Shaping a nanobody against a cyanovirin-N homolog

The starting design is a nanobody that sets all three of its CDR loops against a patch of strands and loops on its target, a cyanovirin-N homolog from leotiomyceta. Every structure and outcome described here comes from computational prediction, and no binding has been measured.

Target sequence: MSFHVTAEDARIEVRDNRTILFARLRREDGEWNDASYELDQIIGNNDGHFQWGGQNFTETAEDIRFHPKEGAAEQPILRARLRDCNGEFHDRDVNLTEIVENVNGEFQAKF

Starting nanobody: QVQLVESGGGLVQAEGSLRLSCLVSGDTFSLGVLGWYRQAPGKQREFVARILAAGGTSYADSVRGRFTISKDNSKKTLYLQMGSLQPEDTAVYYCRLNYQGDYWGQGTQVTVSS

Modelled complex:
């Protein structure tokens, strides 16, 4: 099941050049677990574009923000300005339902 | 308008080798997750191998040690080196790019004779 329909209080924190996703995730037994995931382990920045299965995007990003229920479909969207190889920043987004999933109350990479 | 085109399939004897290629158009080759899947007649499409944008790889248990996935970003080409082929590897092989959606090639037939 997609994490955003089995999660509560999804939010990010950016500290020490790392972006950490937090949420309460529902377990298969119906109980809730406080879970977190360091997005920099699986998201990179390639010339100003989010890279799926890359690393360390936060080091070259500005204005990192998270919209847990964006738009009519209420999707968990991470947005940032990503630096390209010329030093210019570009607004980008990524839908975190394509990146992580809930496995029995814990975040795991979908790839 | 991402397009994926597989090549390199064919008929090979058991214990033989083949190398599949997948040429990907567009600018997202270096950004997404690339993979190979296969479908034998009458079966569901199954995962074969995957390579992350930064290079990490994963394999189905049935092919681990025999197949190697790799890519060349400058040529926008994904590869599957298949060794020690067995009749059970006979299938249509598809390449996949996952980046803001799923993009699939049309497939290339691999037939392994006993």
């Amino acid at each position: 099941m997609s994490f955003h329909v089995t999660a509560e209080d999804a939010r990010i924190e950016v500290r020490d050049n790392r972006t950490i996703l937090f949420a309460r995730l529902r377990r298969e037994d119906g109980e809730w677990n406080d879970a977190s995931y360091e997005l920099d382990q699986i998201i990179g920045n390639n010339d100003g574009h989010f890279q799926w299965g890359g690393q360390n995007f936060t080091e070259t990003a500005e204005d990192i923000r998270f919209h847990p229920k964006e738009g009519a479909a209420e999707q968990p969207i991470l947005r940032a300005r990503l630096r390209d190889c010329n030093g210019e920043f570009h607004d980008r987004d990524v839908n975190l339902t394509e990146i992580v999933e809930n496995v029995n109350g814990e975040f795991q990479a979908k790839f | 308008q991402v397009q994926l085109v597989e090549s390199g399939g064919g008929l090979v004897q058991a214990e033989g080798s083949l190398r599949l290629s997948c040429l990907v158009s567009g600018d997202t080759f270096s950004l997404g997750v690339l993979g190979w899947y296969r479908q034998a007649p009458g079966k569901q499409r199954e995962f074969v191998a995957r390579i992350l944008a930064a290079g990490g790889t994963s394999y189905a248990d049935s092919v681990r040690g025999r197949f190697t996935i790799s890519k060349d970003n400058s040529k926008k080409t994904l590869y599957l080196q298949m060794g020690s082929l067995q009749p059970e590897d006979t299938a249509v092989y598809y390449c996949r790019l996952n980046y803001q959606g799923d993009y699939w090639g049309q497939g290339t037939q691999v037939t392994v004779s006993s």

Residues are numbered sequentially along each chain, not by an antibody scheme. The interface centers on the target's Trp52, which is touched by the binder's Val33 in CDR1 and Asn98, Tyr99 and Gln100 in CDR3. CDR2 lies against the target's Gly53 and Phe111, and both CDR1 and CDR2 make backbone hydrogen bonds to the target. Each mutant is compared with its parent, the best design so far.

What happens on changing Tyr99 to His in CDR3? Predicted affinity decreases. Like tyrosine, histidine hydrogen bonds to the backbone of target Phe50 and rests against target Trp52, and the binder's Gln100 even gains a backbone hydrogen bond to target Glu98. These contacts do not explain the loss.

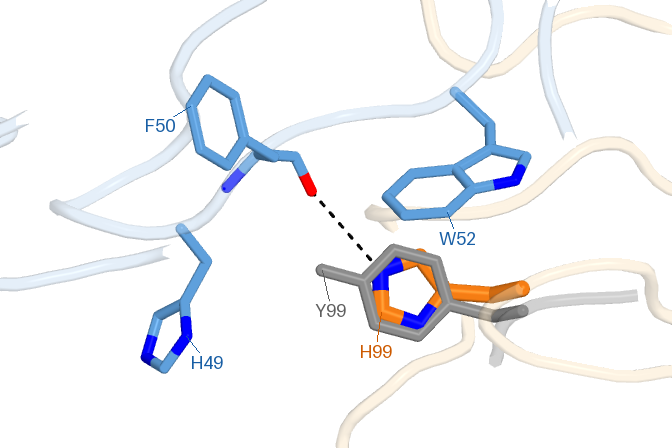
Tyr99 to His, with the old side chain in gray, the new one in orange, and target His49, Phe50 and Trp52 in blue. In every panel, a dashed line is a polar contact in that particular model; the text counts only contacts that most of the models share.

How does Val33 to Ser in CDR1 fare? It is far inferior by the score. Valine touches two aromatic target residues, Trp52 and Phe111, whereas the mutant cannot be placed reliably on the target. A small polar side chain probably fills this nonpolar space poorly.

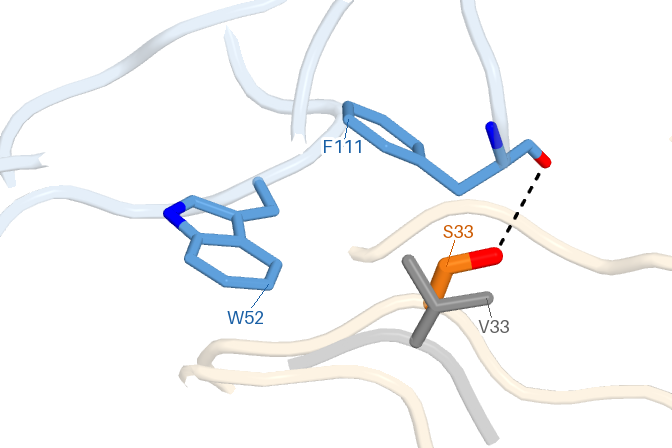
Val33 to Ser, beside target Trp52 and Phe111.

What about a larger side chain there, with Val33 to Leu? Predicted affinity decreases sharply, again leaving no trustworthy binding arrangement. Leucine is nonpolar, so hydrophobicity alone seems insufficient. Together, the two substitutions suggest that the space by target Trp52 and Phe111 suits valine's compact, branched shape.

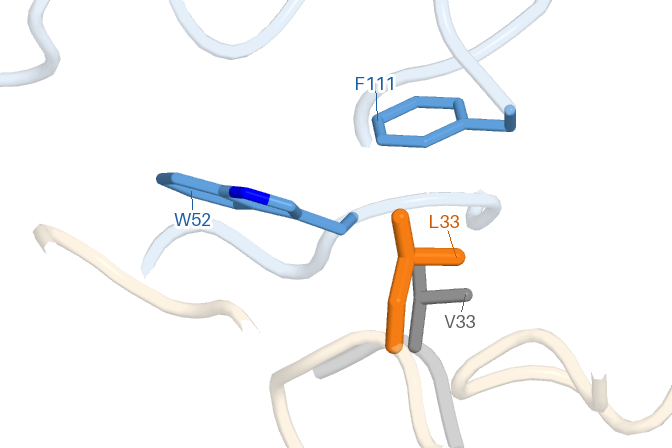
Val33 to Leu, beside target Trp52 and Phe111.

What does Gly101 to Phe do in CDR3? This mutant is far inferior by the score. Glycine only grazes target Glu98, and with phenylalanine the nanobody's placement becomes uncertain. So faint a contact explains little, though the loop may need glycine's backbone freedom or lack room for a ring.

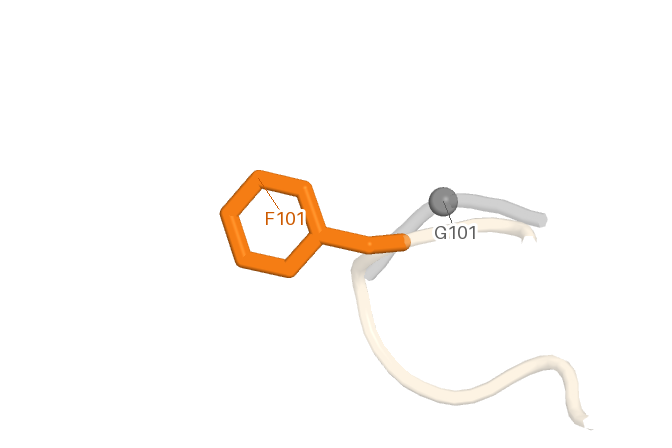
Gly101 to Phe, with the mutant laid onto the parent's pose.

And if a CDR1 side chain is shortened, taking Leu31 to Val? A large decrease in predicted affinity follows. Leucine lies against target Asn46 and His49 while its backbone hydrogen bonds to that of target Trp52. The mutant has no dependable fit, perhaps because valine reaches less far and branches closer to the backbone.

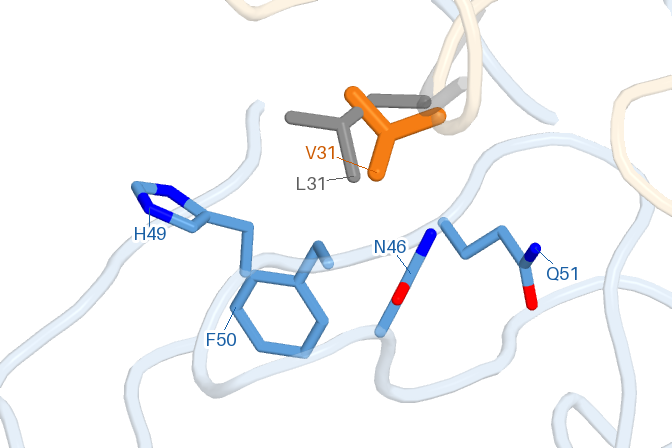
Leu31 to Val, near target Asn46, His49, Phe50 and Gln51.

What is the effect of removing a hydroxyl, with Tyr99 to Phe? The mutant is inferior by the score. The ring still meets target Trp52, but the hydrogen bond to the backbone of target Phe50 disappears, as does the backbone bond between binder Ala53 and target Trp52. This suggests that position 99 benefits from a polar group as well as a ring.

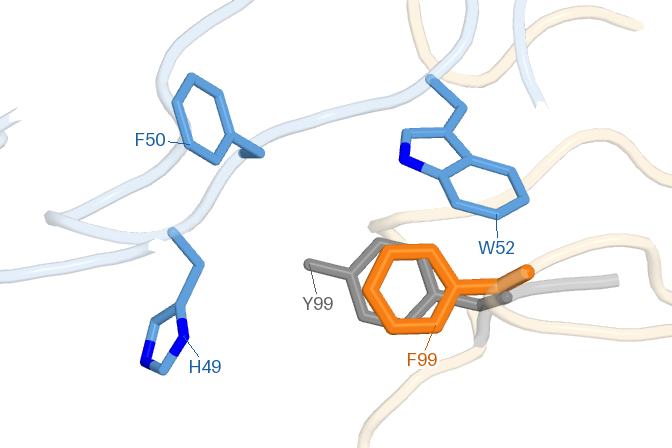
Tyr99 to Phe, near target His49, Phe50 and Trp52.

How does the design respond to Gly32 to Leu in CDR1? Its predicted affinity decreases greatly. Glycine just brushes target Trp52, and the leucine mutant cannot be positioned with any certainty. A side chain here may crowd the tryptophan or distort the loop between the binder's Leu31 and Val33.

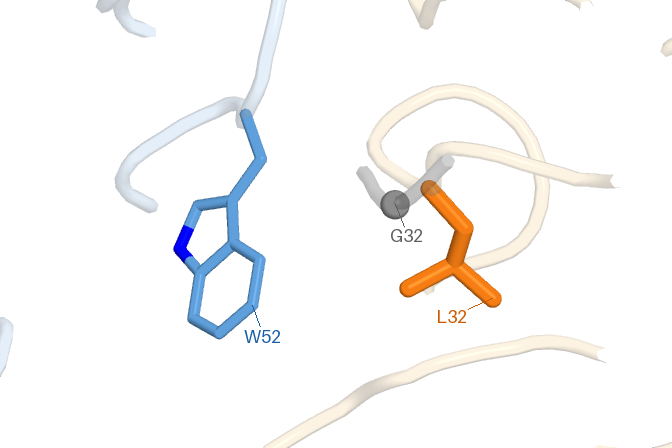
Gly32 to Leu, laid onto the parent's pose beside target Trp52.

In CDR2, what comes of Ala54 to Met? By the score it is far inferior. Alanine's backbone hydrogen bonds to that of target Gly53, while the mutant has no well-defined placement. Backbone pairing needs a close approach, which a long side chain could obstruct.

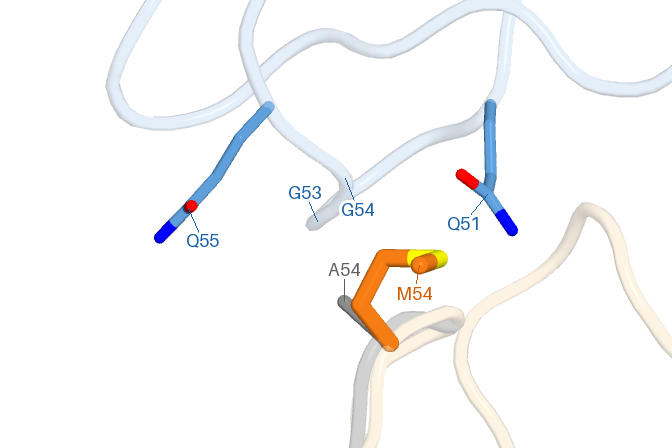
Ala54 to Met, laid onto the parent's pose near target Gln51, Gly53, Gly54 and Gln55.

What if CDR3 takes on a positive charge, through Gln100 to Arg? Predicted affinity increases, and this mutant becomes the parent. Arginine keeps glutamine's contact with target Trp52 and adds both a salt bridge to target Asp93 and a hydrogen bond to that residue's backbone. Its long stem can lie along a ring while its charged tip reaches an acid, which probably accounts for the gain. Elsewhere, binder Ala54 comes against target Gly54, and binder Ala53 loses its backbone bond to target Trp52.

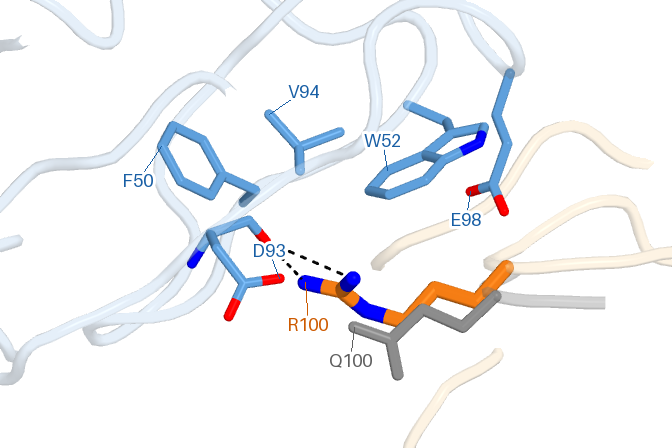
Gln100 to Arg, among target Phe50, Trp52, Asp93, Val94 and Glu98.

With Arg100 in place, how does Tyr99 to His fare? It is superior by the score, so the parent now carries both His99 and Arg100. Histidine again preserves the hydrogen bond to the backbone of target Phe50 and the contact with target Trp52, so the contacts do not explain the reversal. The smaller ring may sit more easily next to arginine. Whatever the cause, the effect of a substitution can depend on its neighbor.

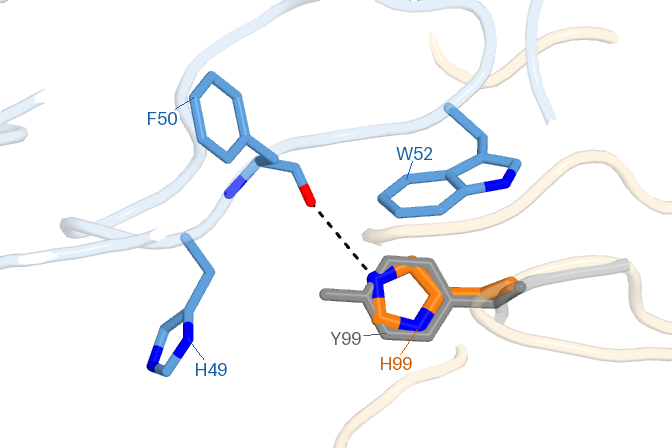
Tyr99 to His, shown with target His49, Phe50 and Trp52.

Back in CDR1, what does Leu31 to Met do? It decreases predicted affinity. Methionine retains the contacts with target Asn46 and His49 and the backbone bond to target Trp52. No lost contact accounts for the result, although a more flexible side chain may cost more to hold still.

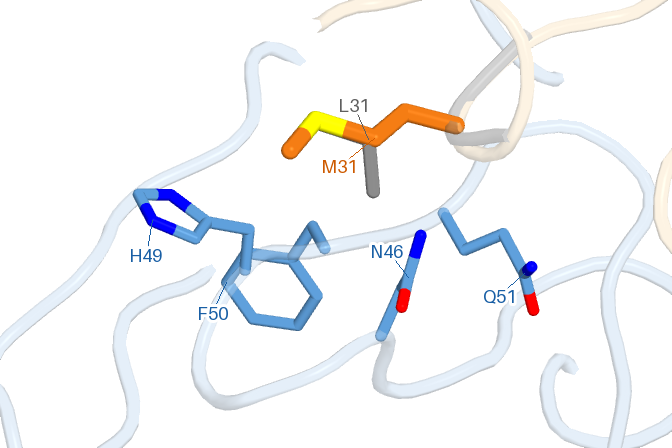
Leu31 to Met, near target Asn46, His49, Phe50 and Gln51.

How about a ring at that position, with Leu31 to Phe? The result is far inferior by the score. Phenylalanine keeps leucine's partners, but binder Ala54 loses a contact that the parent makes with target Gln55, and binder His99 loses its hydrogen bond to target Phe50. The extra bulk may shift the nanobody enough to disturb the other two loops.

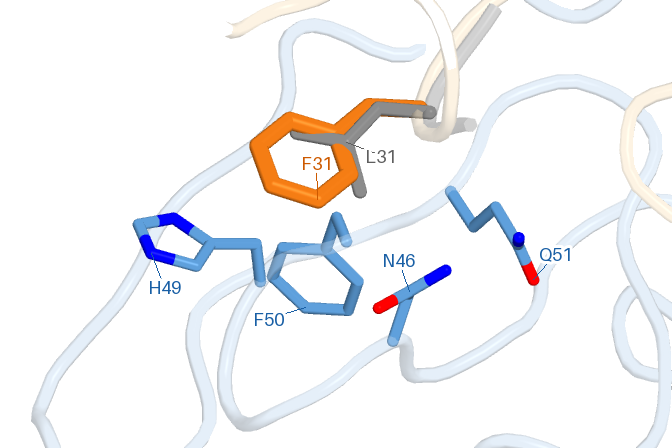
Leu31 to Phe, near target Asn46, His49, Phe50 and Gln51.

What follows from Arg100 to Gly in CDR3? Predicted affinity decreases steeply. Glycine has no side chain to cover target Trp52 or pair with target Asp93, and the modelled complex becomes unreliable. This fits a substantial role for arginine's contacts, though a looser loop could also contribute.

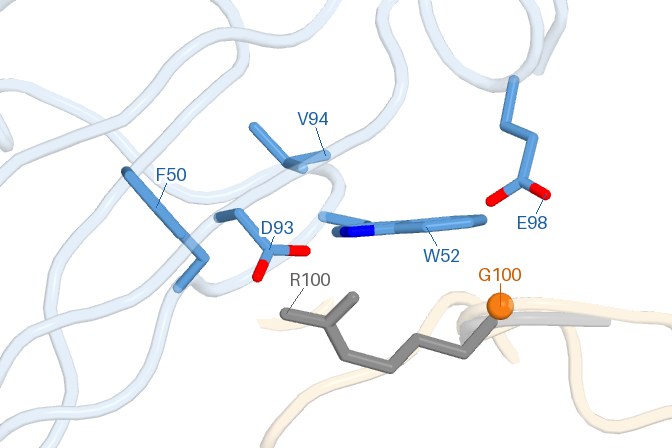
Arg100 to Gly, among target Phe50, Trp52, Asp93, Val94 and Glu98.

Where does Ala53 to Leu in CDR2 leave the design? It is far inferior to the parent by the score. In this parent, alanine touches target Gln51 and shares a backbone hydrogen bond with target Gly53. With leucine, no convincing arrangement emerges. As at binder position 54, the chains probably run too close for a bulky residue.

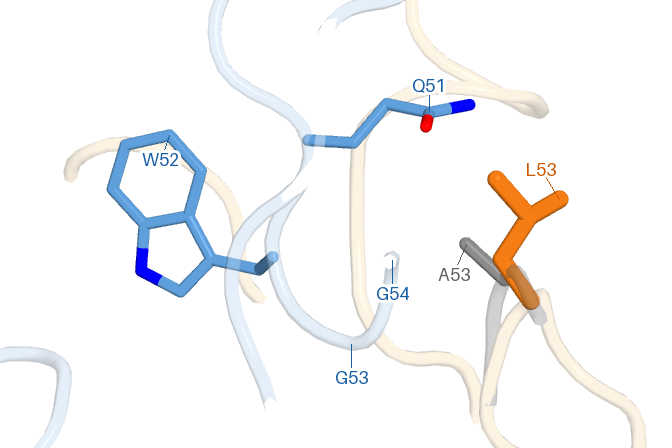
Ala53 to Leu, near target Gln51, Trp52, Gly53 and Gly54.

What happens one residue earlier in the binder, with Leu52 to Ala? There is a large decrease in predicted affinity. Leucine spans target Gly53 and Phe111, but alanine reaches only Gly53, and binder Ala54 also loses touch with target Gln55. Leucine likely supplies both hydrophobic cover for the target's ring and support for CDR2.

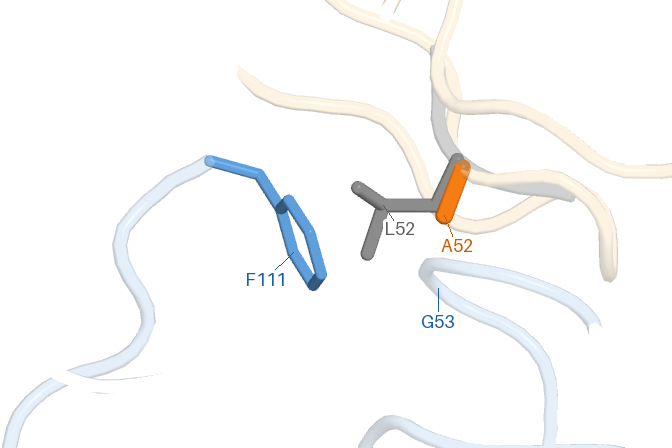
Leu52 to Ala, beside target Gly53 and Phe111.

How does a charge in CDR1 compare, with Leu31 to Lys? The score makes it far inferior. Lysine still meets target Asn46 and His49 and keeps the backbone bond to target Trp52, so the contacts leave the drop unexplained. One possibility is the cost of partly burying a charge with no acidic partner.

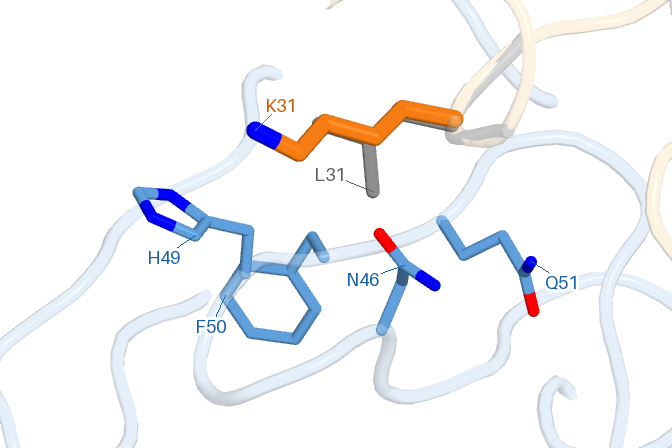
Leu31 to Lys, near target Asn46, His49, Phe50 and Gln51.

The best design overall combines Gln100 to Arg with Tyr99 to His. It is far superior to the starting nanobody by the score, and its interface is predicted with moderate confidence.

Final nanobody: QVQLVESGGGLVQAEGSLRLSCLVSGDTFSLGVLGWYRQAPGKQREFVARILAAGGTSYADSVRGRFTISKDNSKKTLYLQMGSLQPEDTAVYYCRLNHRGDYWGQGTQVTVSS

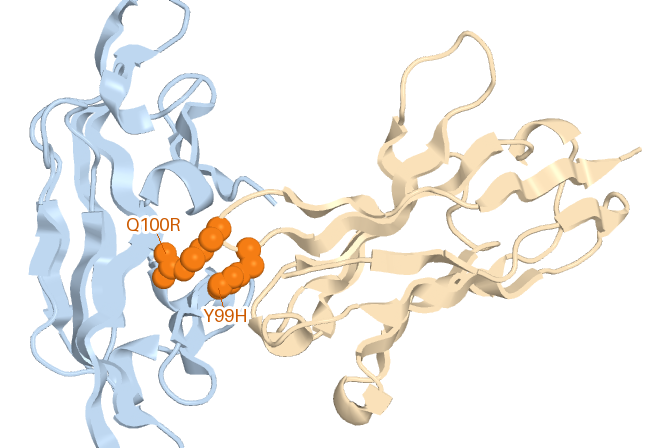
The whole final complex, with the target in pale blue, the binder in pale orange, and the binder's His99 and Arg100 side chains as orange spheres.

Against this target, the predictions favor a binder that surrounds target Trp52 and reaches target Asp93. In CDR3, that means a long, positively charged arginine at position 100 and a hydrogen-bonding ring at 99, where histidine is preferred beside Arg100 and tyrosine beside Gln100. They also favor closely sized aliphatic residues on the binder: Leu31 against target Asn46 and His49, Val33 against target Trp52 and Phe111, and Leu52 against target Gly53 and Phe111.

Small residues are favored at the binder's Ala53 and Ala54, which pair with the target's backbone, and at its Gly32 and Gly101. The changes to avoid, as predicted, are bulky side chains at those small positions, trimming the binder's Leu52 or Arg100, removing the hydrogen-bonding group at 99, and altering the size, shape or polarity of its Leu31 and Val33.